Q: The target is the helix-turn-helix domain-containing transposase protein from Cyanophyceae, possibly just one domain of it, and the binder is a nanobody.

Target: MTSPLERIESHPQEAKRLIGIRYEDFISLVMLAEQRHIEKQAEIEKNKIRLIAPGGGRSAEMTVKQGICLCLVYLRQKPTFEILGLLFSVSRNKANKTFNYWVEILP

Starting nanobody: EVQLLESGGGEVQPGGSLRLSCAASGFIVLILEWSWYRQAPGKQREWVSTIRLNGKTKYAESVKGRFTISRDNAKNTLYLQMSSLRAEDTAVYYCATLAIVKIGGPLGYQDYWGQGTLVTVKP

Where is the site?

A: It is mostly helical, with hydrophobic target residues such as L29, L32, L75, V103 and L106 alongside polar D25 and S28. Numbering runs sequentially along each chain, without an antibody scheme. The structures and all effects on binding are a model's predictions, plausible perhaps, but never measured.

Q: What does L107G do in the binder's CDR3?

A: Predicted affinity falls sharply. Leucine rests against target S28 and L29, whereas the glycine mutant cannot be placed reliably. Removing the side chain probably costs hydrophobic contact and loosens the loop.

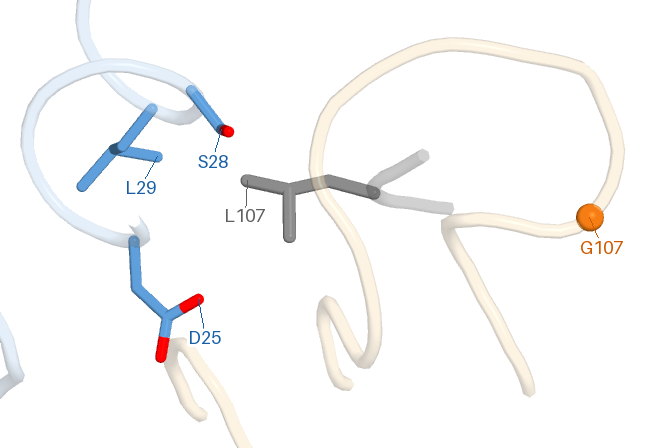
L107G overlaid on the earlier pose, with the old side chain gray, the new residue orange, and target D25, S28 and L29 blue. Here and below, any dashes link polar atoms that lie close in one sampled model; the text counts only contacts that most of the models share.

Q: And K102L, in the same loop?

A: It is predicted to be very harmful. Lysine forms a salt bridge with target D25, despite lying near the positive target R22. Leucine cannot pair with that acid, which may explain why no convincing complex emerges.

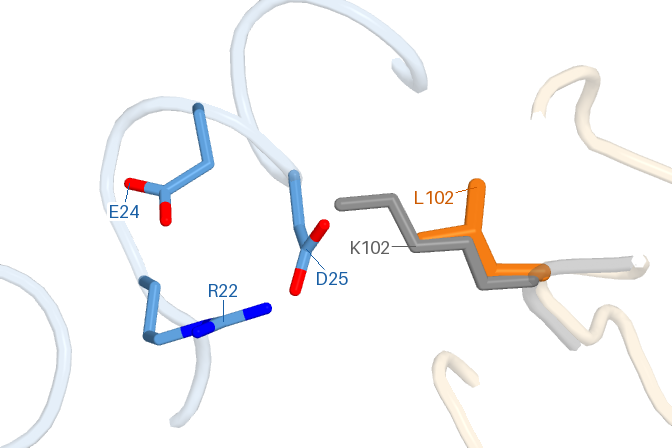
K102L overlaid on the earlier pose, beside target R22, E24 and D25.

Q: What about K102R?

A: Predicted affinity rises, and this mutant becomes the running best. Arginine, still near target R22, keeps the salt bridge to D25 and adds a hydrogen bond to S28. Its longer, branched tip seems able to serve both partners.

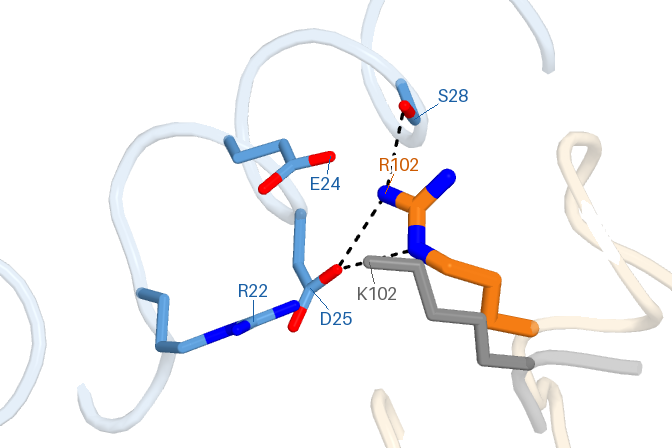
K102R with target R22, E24, D25 and S28.

Q: How does L30F in CDR1 fare?

A: Predicted affinity drops steeply. Leucine only grazes target L72, L75 and L106, yet phenylalanine leaves the binder's placement uncertain. There may be too little room for a ring.

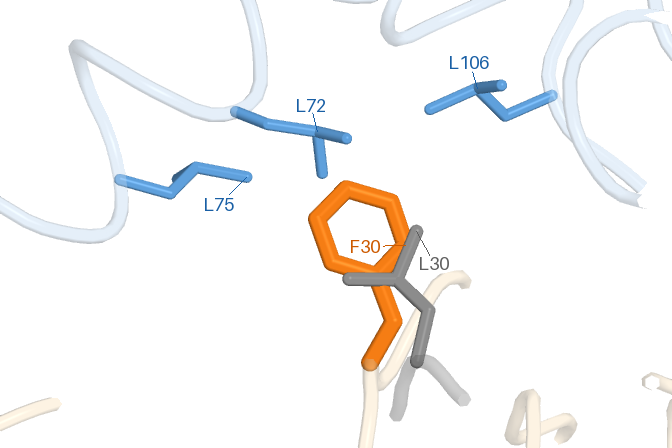
L30F with target L72, L75 and L106.

Q: What happens with L107K?

A: This is predicted to do serious harm. Leucine's contacts with target S28 and L29 give way to an unreliable pose, perhaps because burying a charge against L29 is costly.

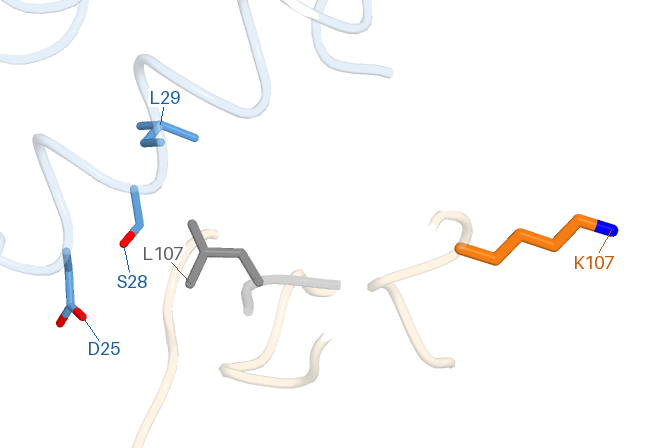
L107K overlaid on the earlier pose, near target D25, S28 and L29.

Q: And N54D, in CDR2?

A: Predicted affinity falls a long way. Asparagine lies against target V103, while the aspartate mutant has no dependable fit. The two are similar in shape, so the new charge is the likely cause, possibly through repulsion from target E104.

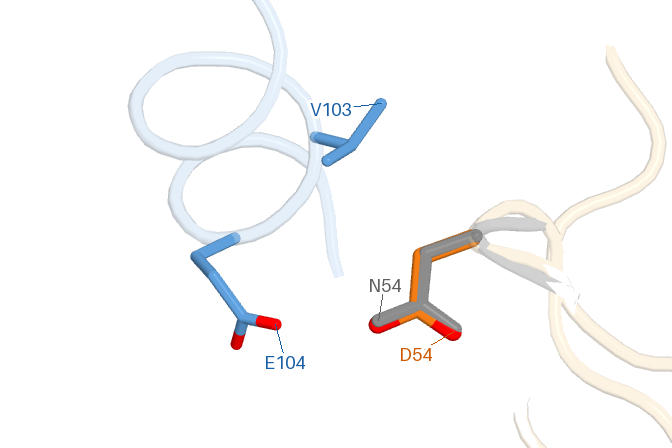
N54D overlaid on the earlier pose, beside target V103 and E104.

Q: What of V29K+L107V+Y109F, spanning CDR1 and CDR3?

A: Together they are predicted to be very harmful. In the running best, binder V29 touches target I21 and D25, and binder L107 meets target S28 and L29. Binder Y109 lies on target L32 and L106 and hydrogen-bonds to the latter's backbone. The mutant adds a charge, shortens a hydrophobic side chain and removes a hydroxyl. It yields no trustworthy complex, and no single substitution can be blamed.

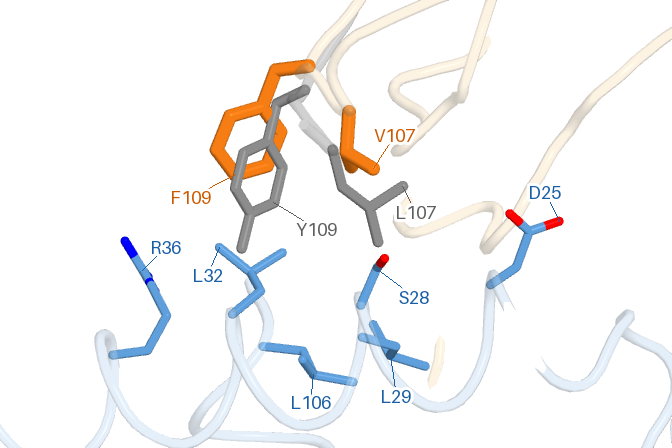
Y109F and L107V overlaid on the earlier pose, with target S28, L29, L32 and L106.

Q: How about L53Y+R102Q+L107K, across CDR2 and CDR3?

A: Predicted affinity plunges. Binder L53 sits against target L75 and V103, R102 engages target D25 and S28, and L107 covers target S28 and L29, but the mutant's contacts are unresolved. L107K is damaging alone, so this says little about the other two substitutions.

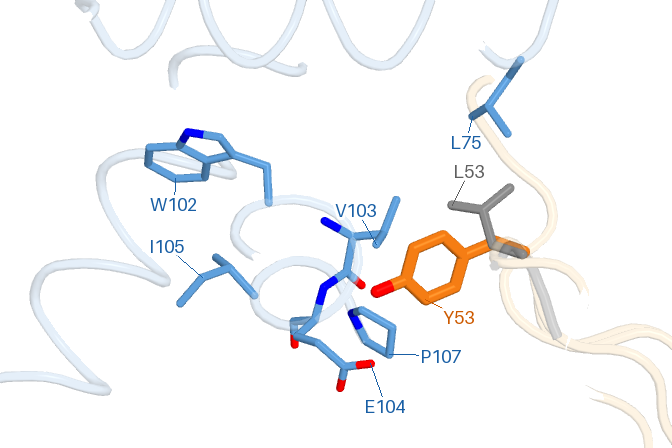
L53Y overlaid on the earlier pose, near target L75, W102 and V103.

Q: What does I100V do in CDR3?

A: It is predicted to be harmful. Isoleucine reaches target L32, while valine, one carbon smaller, keeps no consistent contact and is presumably too short.

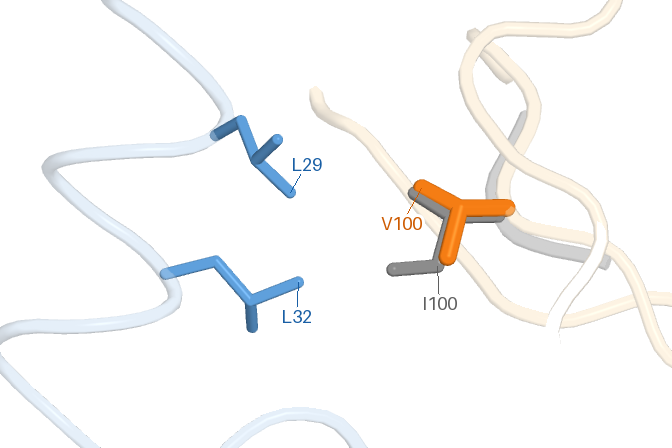
I100V with target L29 and L32.

Q: And L107H?

A: Predicted affinity falls heavily. With histidine replacing the leucine against target S28 and L29, the binder finds no clear position. Taken with glycine and lysine, this suggests a need for a sizeable aliphatic side chain.

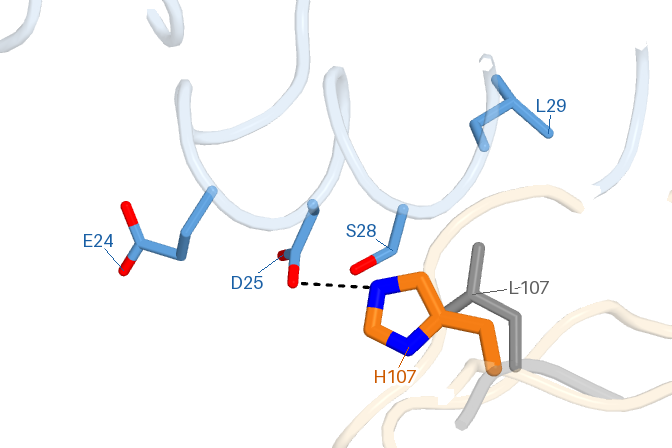
L107H with target E24, D25, S28 and L29.

Q: How does R52F in CDR2 turn out?

A: The substitution is predicted to be severely harmful. Arginine only brushes target E104 in the running best, yet the phenylalanine mutant cannot be placed with confidence. Losing a positive charge near that acid may matter, but so light a contact hardly explains the size of the effect.

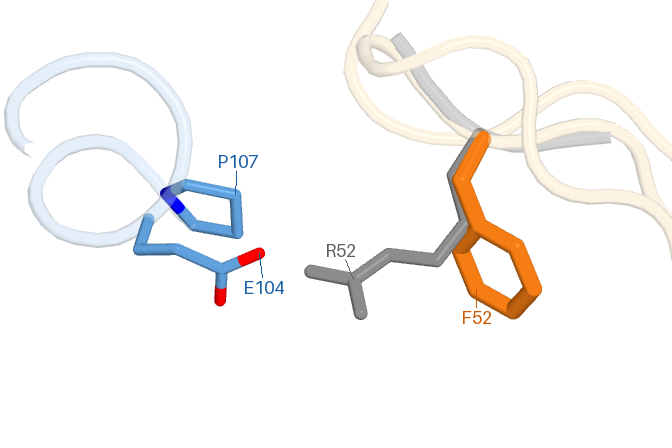
R52F overlaid on the earlier pose, beside target E104 and P107.

Q: What about L98R, in CDR3?

A: It is predicted to be helpful, and joins K102R in the running best. Neither residue at this position holds a contact with the target. Elsewhere, binder L32 gains contact with target P107, so the benefit may be indirect.

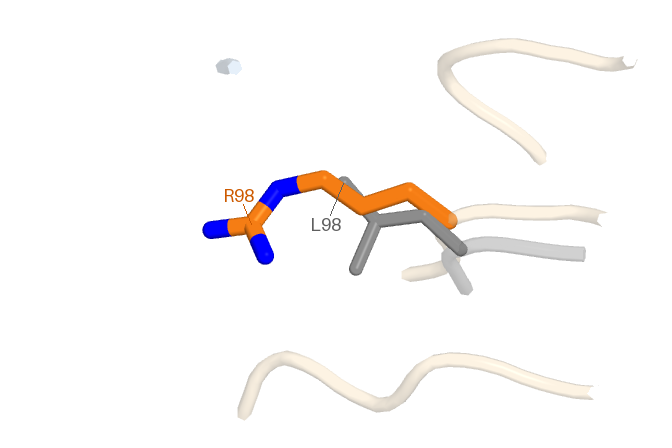
L98R, with no target residue close enough to draw.

Q: And F27Q+E33Y+W34S, all in CDR1?

A: Predicted affinity rises, and all three are carried forward. None of these positions touches the target consistently just before or after the change, and binder I100 loses its contact with target L32. The contacts do not explain the gain, and the credit belongs to the set.

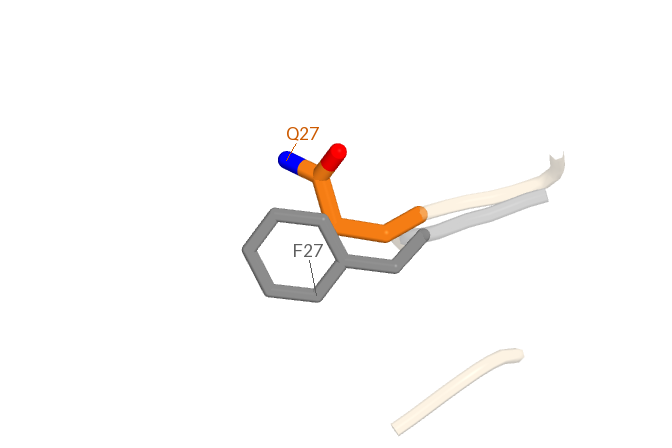
F27Q, with no target residue near enough to show.

Q: What does L53W do?

A: Predicted affinity falls sharply. Tryptophan keeps leucine's contacts with target L75 and V103 and adds C71, W102 and L106. However, binder Y109 loses both its packing and its backbone hydrogen bond with target L106. The bulky ring seems to gain contacts at another residue's expense.

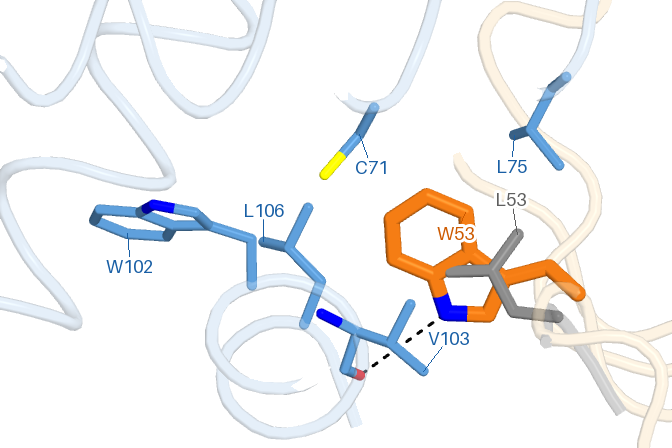
L53W with target C71, L75, W102, V103 and L106.

Q: And L53F?

A: This too is predicted to be very harmful. Phenylalanine adds target F99 to L75 and V103, while binder Y109 loses touch with target P107. As with tryptophan, an aromatic ring may shift how the binder sits.

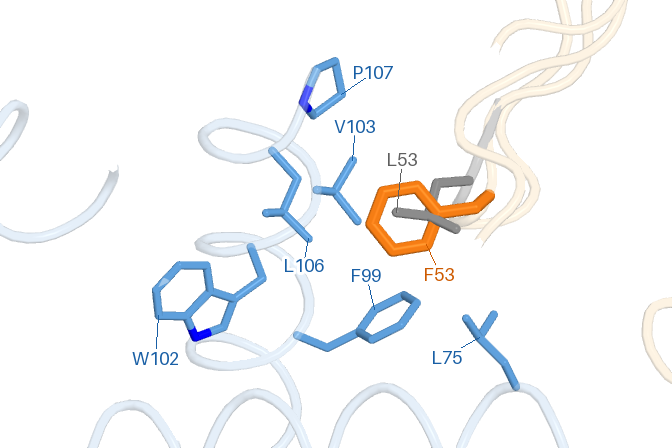
L53F with target L75, F99, V103 and P107.

Q: How does L32T in the binder's CDR1 fare?

A: It is predicted to be harmless but no real help, so the running best keeps leucine. Leucine touches target L106 and P107, threonine only P107. Meanwhile binder V29 trades target L29 for I21, binder I100 regains target L32, and binder Y109 gains a hydrogen bond to target R36. These shifts may cancel out.

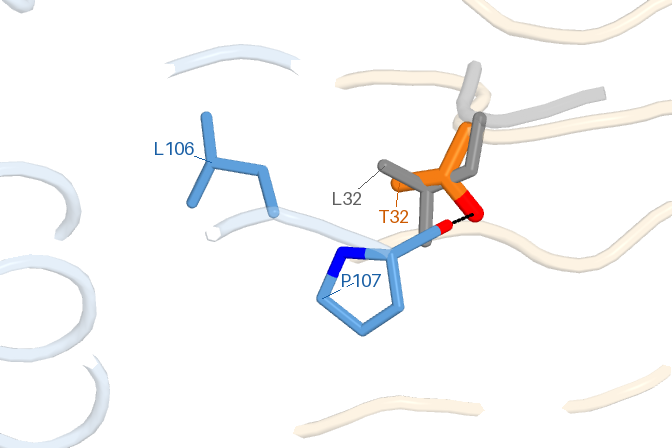
L32T with target L106 and P107.

Q: What happens with R102L?

A: Predicted affinity drops greatly. The salt bridge to target D25 and hydrogen bond to S28 vanish, and leucine merely skims target R22 and D25. Binder I100 regains target L32, apparently too little to compensate. As with K102L, the charge pair seems important.

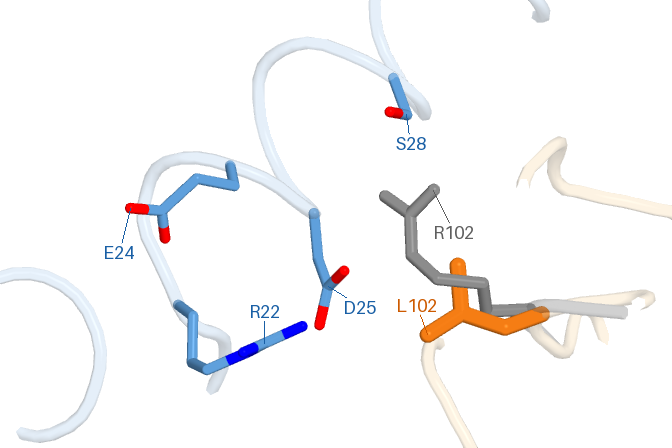
R102L with target R22, E24, D25 and S28.

Q: And R52K?

A: Predicted affinity is about unchanged, and arginine stays. Neither side chain holds a target contact here, though binder I100 again picks up target L32. Set beside R52F, this suggests that a flexible, positive residue suits the position.

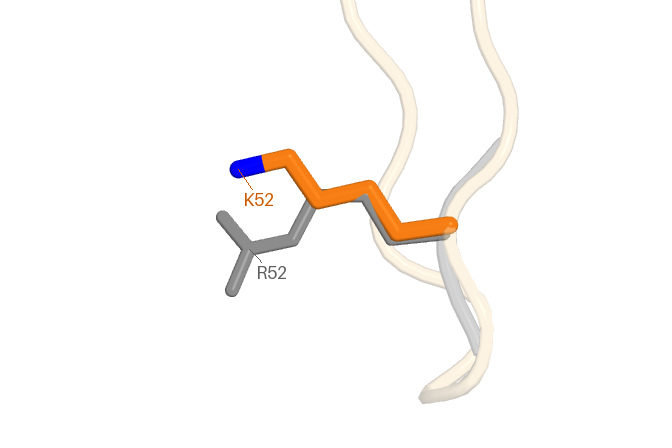
R52K, with no target residue within drawing range.

Q: Which design is best overall?

A: The one carrying F27Q+E33Y+W34S+L98R+K102R. It is predicted to bind far better than the start, and its interface is modelled with confidence.

Its sequence: EVQLLESGGGEVQPGGSLRLSCAASGQIVLILYSSWYRQAPGKQREWVSTIRLNGKTKYAESVKGRFTISRDNAKNTLYLQMSSLRAEDTAVYYCATRAIVRIGGPLGYQDYWGQGTLVTVKP

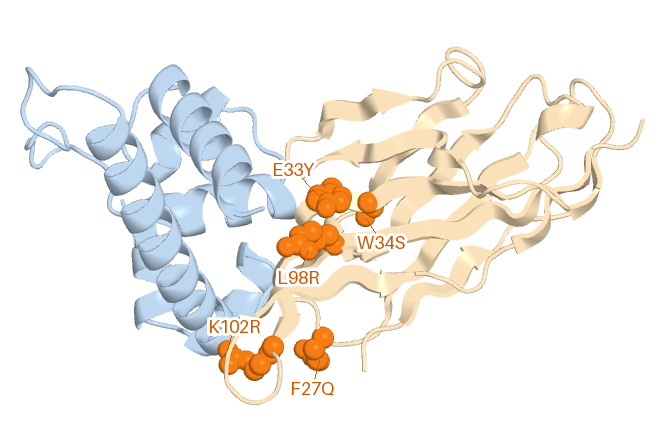
The whole final complex, with the target pale blue, the binder pale orange, and side chains that differ from the start as orange spheres.

Q: What does this target want from a binder?

A: The predictions favor closely fitted hydrophobic side chains beside a charged anchor. In CDR3, that means arginine at 102 for target D25 and S28, leucine at 107 for target S28 and L29, and isoleucine over valine at 100, which ends up against target L29. Binder Y109 covers target L32, L106 and P107 and hydrogen-bonds to the backbone of L106, though it is never varied alone.

In CDR2, they favor leucine at 53 for target L75 and V103, neutral asparagine at 54 for target F99 and V103, and arginine or lysine at 52. In CDR1, V29 meets target D25 and L29, and position 32 accepts leucine or threonine beside target P107. L98R and F27Q+E33Y+W34S are favored without steady contacts of their own.

On the binder, the predictions argue against aromatic rings at 30, 52 and 53, aspartate at 54, leucine at 102, and glycine, lysine or histidine at 107.